# Minibinder mutations against acyl-CoA thioesterase-1

Target, acyl-CoA thioesterase-1 from Pseudomonadota: MPSAYAAIARAMQWALALCVLTFMPPALAQTPAGGKTVLVMGDSLSAGYGLGPREGWVPLTAVKLSREAPGWTLVNASVSGETSAGGAARIGAQLQRVKPAVVVIELGANDGLRGLPLAQTKANLDKMIRASQGAGAKVLVLGMRMPPNLGRDYTQGFADTFSALAKQYKTAFVPFFLEPIASDRANFQPDNLHPTAAAQPAIRDHVWPALAPLLK

Starting minibinder, 92 residues: MAELRRRLARYRARPGERSEETYERLIRRYVRVLRAHGFRNATEFRRIFDPRTRSPAARELRELFDALVALSPFGVWVLAFVEDALAREAER

The site centred on a hydrophobic pocket, where target L45, A109, L113, M144, M146, L178 and L193 surrounded binder W77. On one side, the target's M146 to N149 loop and nearby R152 met binder helices 2 and 5 and the loop before helix 5. On the other, target A182, S183, R185, F188 and N192 met binder helices 3 to 5.

All structures and changes in binding were computed, not measured.

## Trial 1: F74->Y

Binder F74, in the loop before helix 5, lay against target M146, P147, P148 and T155. With F74->Y, binding was expected to increase relative to the starting design, and the mutation was kept. Tyrosine touched the same residues, so the contacts did not explain the gain.

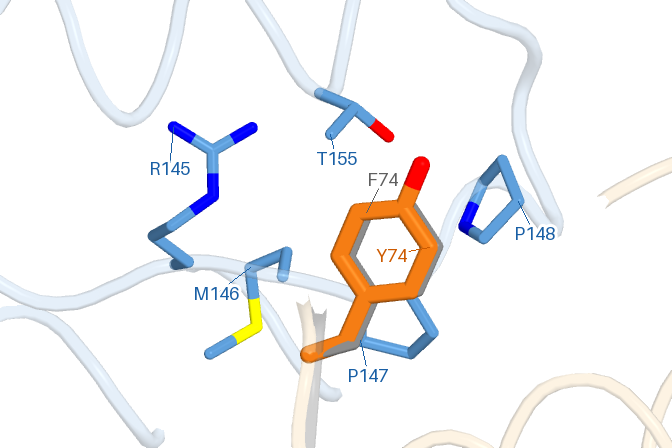
F74->Y beside target M146, P147, P148 and T155, with the old side chain gray, the new one orange and target residues blue. Only one of the repeated predictions is pictured each time, with dashes for its possible hydrogen bonds; the description keeps to bonds found in a majority of the models.

## Trial 2: E24->L + F81->Q

Binder E24 in helix 2 formed a salt bridge with target R152, and F81 in helix 5 rested on target P148 and N149. Taken together, the mutations appeared to strongly disfavor predicted binding and were dropped. The variant could not be placed reliably. Losing the charge pair, the aromatic ring against proline, or both may have been responsible.

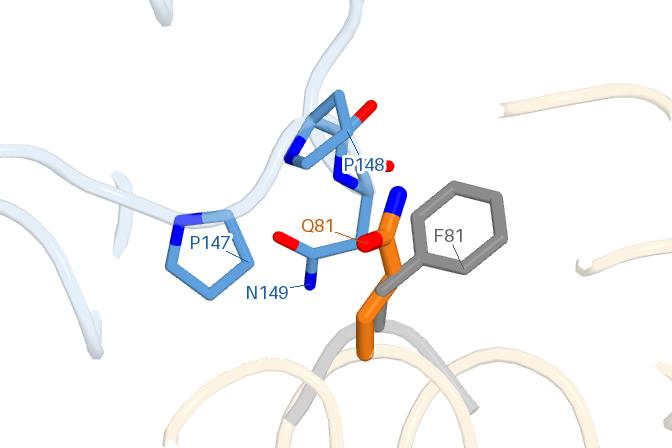
F81->Q beside target P147, P148 and N149.

## Trial 3: E21->D + G75->A

Binder E21 in helix 2 grazed target R152, while loop residue G75 lightly touched target A182 and S183. Bearing both mutations, the binder was predicted to bind far less strongly, and neither was kept. No dependable pose emerged. Alanine may have crowded the target or restricted a turn that needed glycine, though the shorter acid could also have contributed.

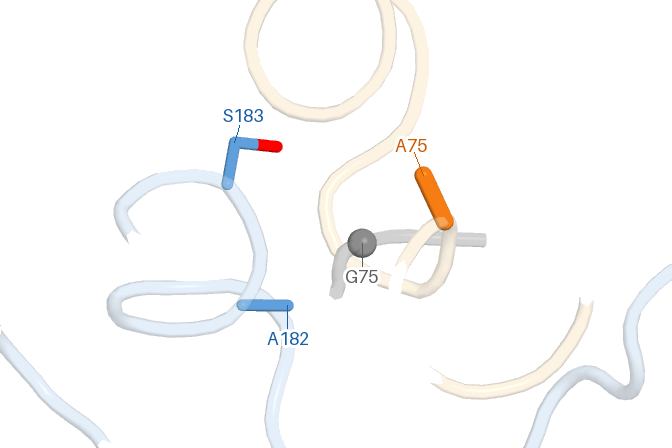
G75->A, laid onto the earlier design's pose, near target A182 and S183.

## Trial 4: E21->A

This mutation removed the acid from binder E21, at the edge of target R152's reach. E21->A was likely neutral for predicted binding relative to the best design so far, and E21 stayed. Alanine also only brushed R152, suggesting that the glutamate contributed little in this design.

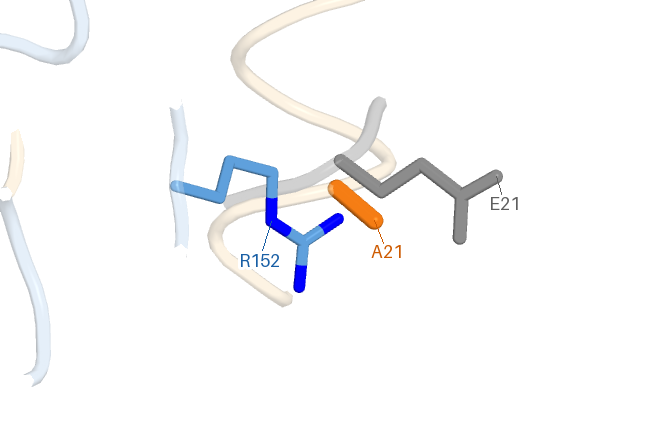
E21->A near target R152.

## Trial 5: E20->D + D66->A

Binder E20 in helix 2 and D66 in helix 4 formed salt bridges with target R145 and R185, respectively. The modelled variant bound much worse and was set aside. Its position on the target was uncertain. Alanine cannot pair with arginine, and aspartate has less reach than glutamate, so either bridge may have suffered.

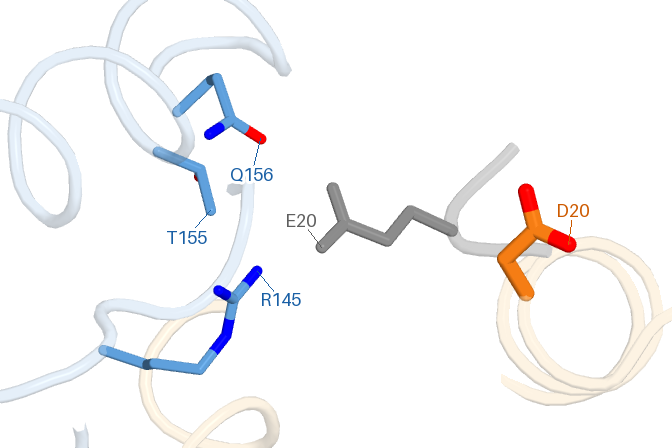
E20->D, superimposed on the earlier design's pose, with target R145, T155 and Q156.

## Trial 6: F49->D

Binder F49 in helix 3 leaned on target R185. F49->D was evaluated for its effect on binding, and the prediction was strongly unfavorable, so F49 remained. No reliable complex was obtained. Although aspartate could in principle pair with arginine, this position seemed to need a large nonpolar group, either to cover R185 or to support the binder's fold.

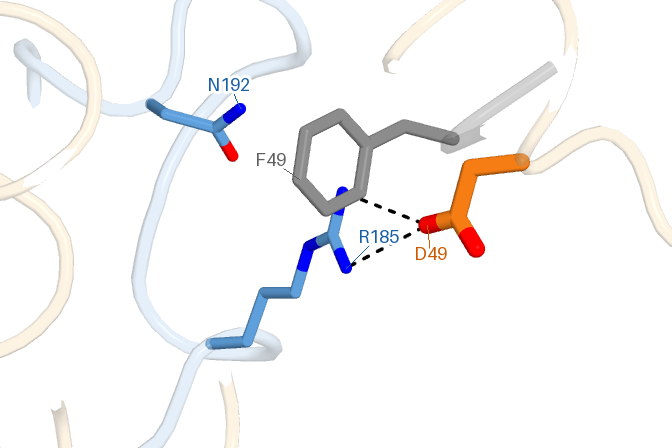
F49->D near target R185 and N192.

## Trial 7: V76->T

Binder V76 in helix 5 touched target R185, F188 and N192 and shared a backbone hydrogen bond with target A182. With V76->T, binding was expected to decrease, and valine was retained. Threonine kept the backbone bond and added another hydrogen bond to the A182 backbone, but lost contact with R185. The extra bond may not have repaid the cost of burying a hydroxyl on a branched side chain.

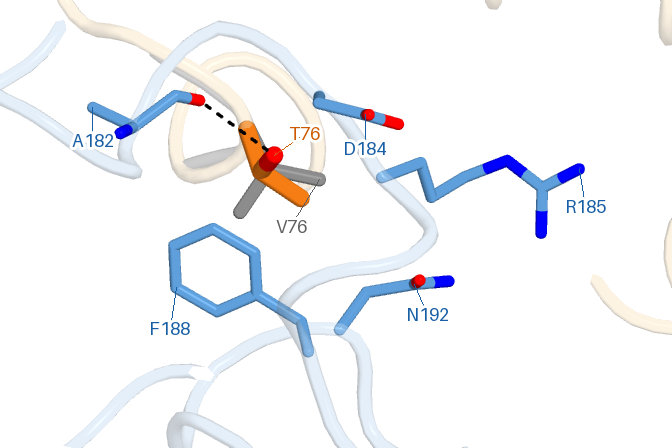
V76->T among target A182, R185, F188 and N192.

## Trial 8: L79->V + A80->V

In binder helix 5, L79 lay against target N192, and A80 scarcely reached target P147 and N149. As a pair, the mutations appeared to favor predicted binding, and both were carried forward. V79 still touched N192, while V80 settled against target L113 and P147. Filling that hydrophobic space was a plausible reason, although neither mutation was tried alone.

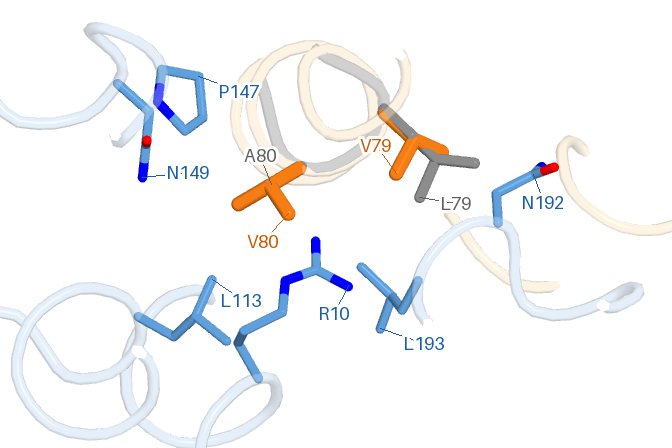
L79->V + A80->V, with the old binder laid onto the new pose, near target L113, P147, N149 and N192.

## Trial 9: V79->K

The new binder V79 contacted target N192. Bearing V79->K, the binder was predicted to bind with about the same strength, so V79 stayed. Lysine lay along target N192 and L193 and hydrogen-bonded to the backbone of target D191. The cost of ordering a long, flexible side chain may have offset the added contacts.

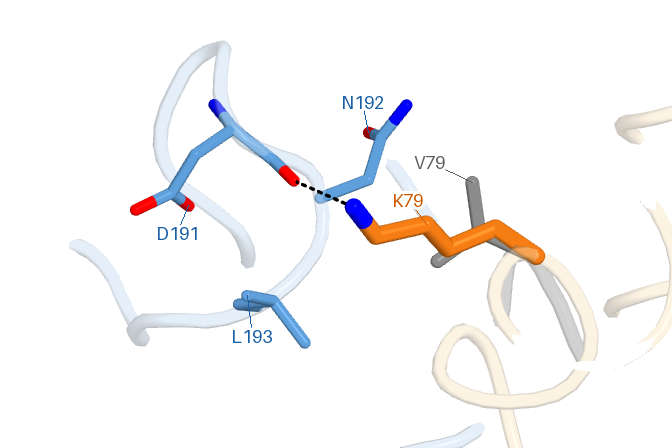
V79->K beside target D191, N192 and L193.

## Trial 10: E20->D + V80->S

Binder E20 paired with target R145, and V80 sat against target L113 and P147. The combination was predicted to be highly detrimental relative to the best design so far and was discarded. It gave no trustworthy pose. Serine probably suited the nonpolar patch poorly, but E20->D was also present in trial 5 and could have contributed to both losses.

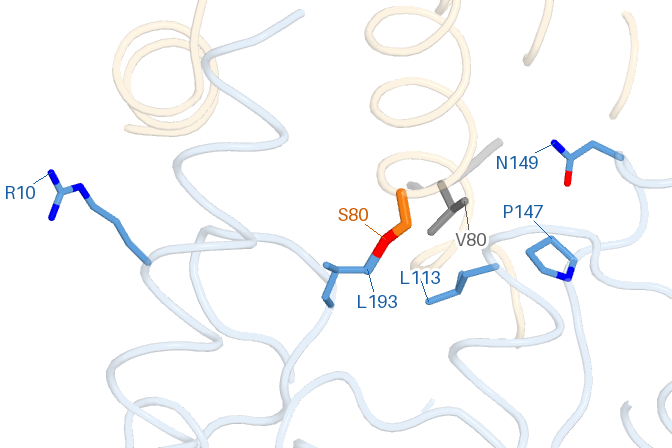
V80->S near target L113, P147, N149 and L193.

## Trial 11: E24->D + V76->F

Binder E24 formed its salt bridge with target R152, while V76 sat among target A182, R185, F188 and N192. In the prediction, this variant bound far worse, and it was not kept. Its binding mode was unresolved. Phenylalanine may have been too bulky for the space, and aspartate may have fallen short of R152.

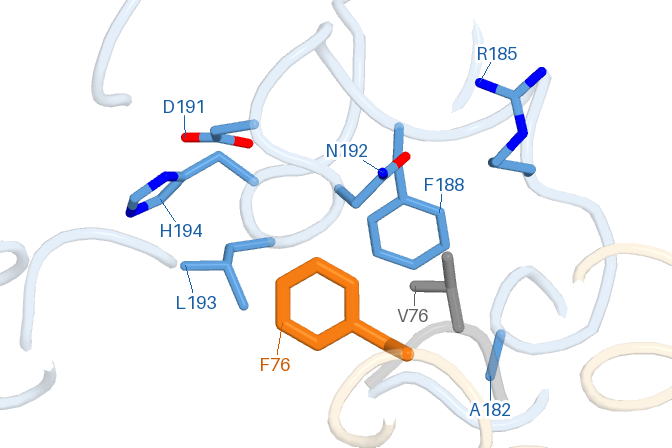
V76->F, placed on the earlier design's pose, among target A182, R185, F188 and N192.

## Trial 12: V69->L

Binder V69 in helix 4 rested on target S183. The computed verdict on V69->L was strongly unfavorable for binding, and valine stayed. Leucine touched target S183, D184 and R185, so lost contact at this position was not the explanation. Its extra length may have disturbed the fit of helix 4 around R185.

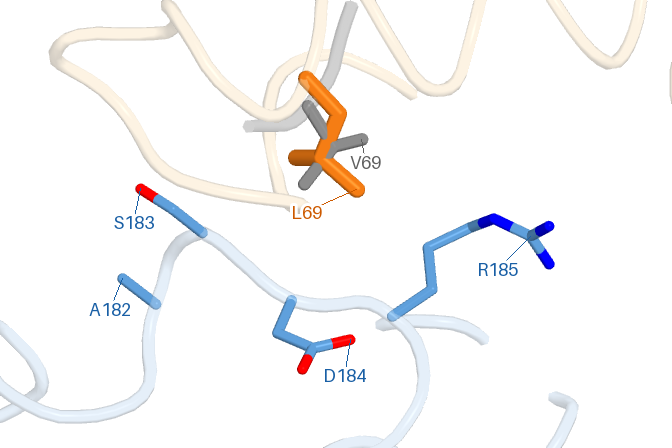
V69->L beside target S183, D184 and R185.

## Trial 13: V76->S + V79->T

Binder V76 touched target R185, F188 and N192 and bonded to the A182 backbone, while binder V79 also touched N192. With both mutations, binding was expected to increase, and the variant became the best design so far.

S76 kept the A182 bond and F188 contact and hydrogen-bonded to the N192 backbone. T79 hydrogen-bonded to N192 and lay against it and target L193. Elsewhere, binder D66 and V69 gained packing against R185, binder E20 lost its bridge to target R145, and binder W77 lost contact with target L178. Unbranched serine may have positioned its hydroxyl better than threonine did in trial 7, but the gain could also have come from T79.

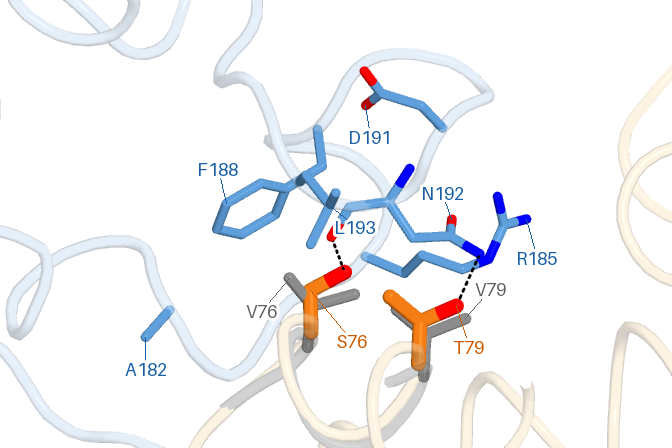
V76->S + V79->T with target A182, R185, F188, N192 and L193.

## Trial 14: E21->Q + S76->D

Binder E21 now formed a salt bridge with target R152. Binder S76 touched target F188 and bonded to the backbones of target A182 and N192. Together, the mutations appeared to weaken predicted binding sharply and were dropped. No clear pose was found. Since position 21 had earlier tolerated alanine, burying a charge at 76 seemed the likelier cause, though E21's bridge might have mattered by this stage.

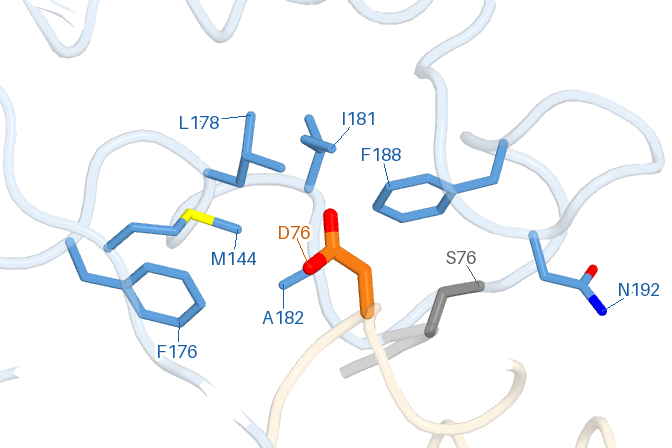
S76->D, overlaid on the earlier design's pose, among target L178, A182, F188 and N192.

## Trial 15: F81->W

Binder F81 covered target P148 and N149. Bearing F81->W, the binder was predicted to bind more strongly, and the mutation was kept. Tryptophan held those contacts and extended to target P147, while binder W77 regained target L178. The broader ring probably covered the proline-rich loop more fully.

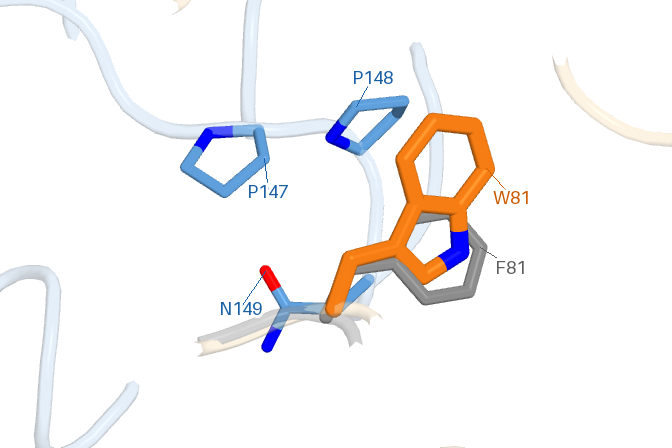
F81->W against target P147, P148 and N149.

## Trial 16: S72->E

Binder S72, in the loop after helix 4, made only glancing contact with target S183. S72->E was expected to be very detrimental relative to the best design so far, and serine remained. The variant had no reliable pose, and the slight original contact did not explain the loss. A longer, charged side chain may have upset the loop leading to binder Y74.

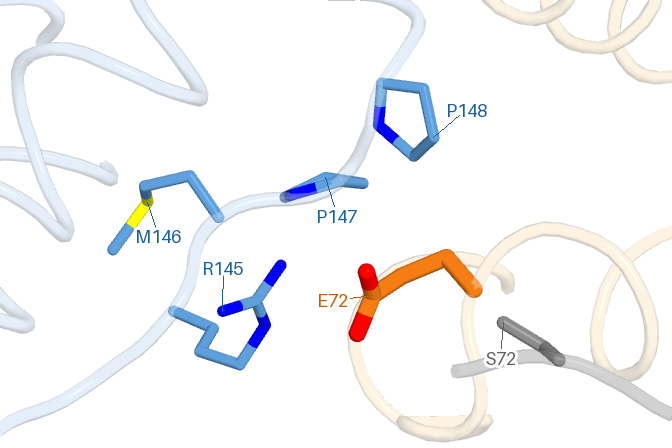
S72->E with target R145, M146, P147 and P148.

## Trial 17: V69->M

Binder V69 now lay against both S183 and R185 of the target. The V69->M variant bound far worse as modelled and was discarded. It could not be positioned with confidence. Together with trial 12, this suggested that the space was too tight for a longer side chain, even a flexible one.

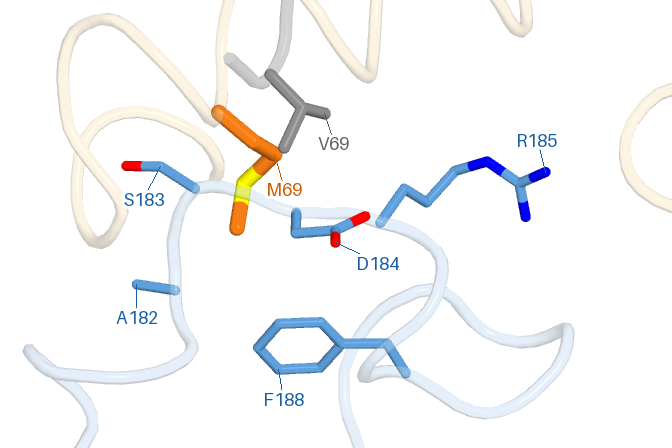
V69->M, set onto the earlier design's pose, near target S183, D184 and R185.

## The final design

The best design overall came from trial 15: MAELRRRLARYRARPGERSEETYERLIRRYVRVLRAHGFRNATEFRRIFDPRTRSPAARELRELFDALVALSPYGSWVTVWVEDALAREAER

It carried F74->Y + V76->S + L79->T + A80->V + F81->W. It was predicted to bind far better than the starting design, with a confidently modelled interface.

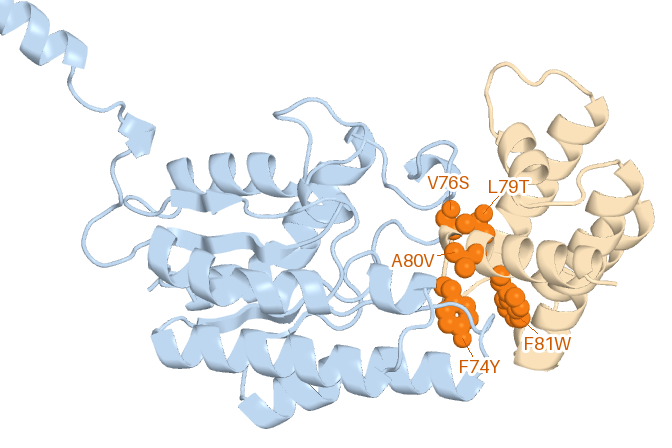
The final complex, with the target pale blue, the binder pale orange and side chains that differ from the start as orange spheres.

## What this target wants from a binder

The predictions favored an interface built around binder helix 5. W77 filled the hydrophobic pocket and bonded to the backbone of target L193, although it was never varied. Large aromatics suited the target's P147 and P148, with tyrosine at binder position 74 and tryptophan at 81 each preferred to phenylalanine. Valine at 80 against target L113 was favored as part of a pair, as were serine at 76 and threonine at 79, both bonding to target N192. Position 79 also tolerated lysine.

The favored design surrounded target R185 with binder F49, F65, a compact V69 and the acid D66. Binder E20 and E24 paired with target R152, and binder D84 and R88 met target N149.

The predictions argued against longer side chains at 69, aspartate at 49, glutamate at 72 and threonine alone at 76. Bulk or charge at 76, alanine at 75, serine at 80, glutamine at 81, and shortening or removing the acids at 20, 24 and 66 were also disfavored, but only in paired mutations, which left their individual effects uncertain.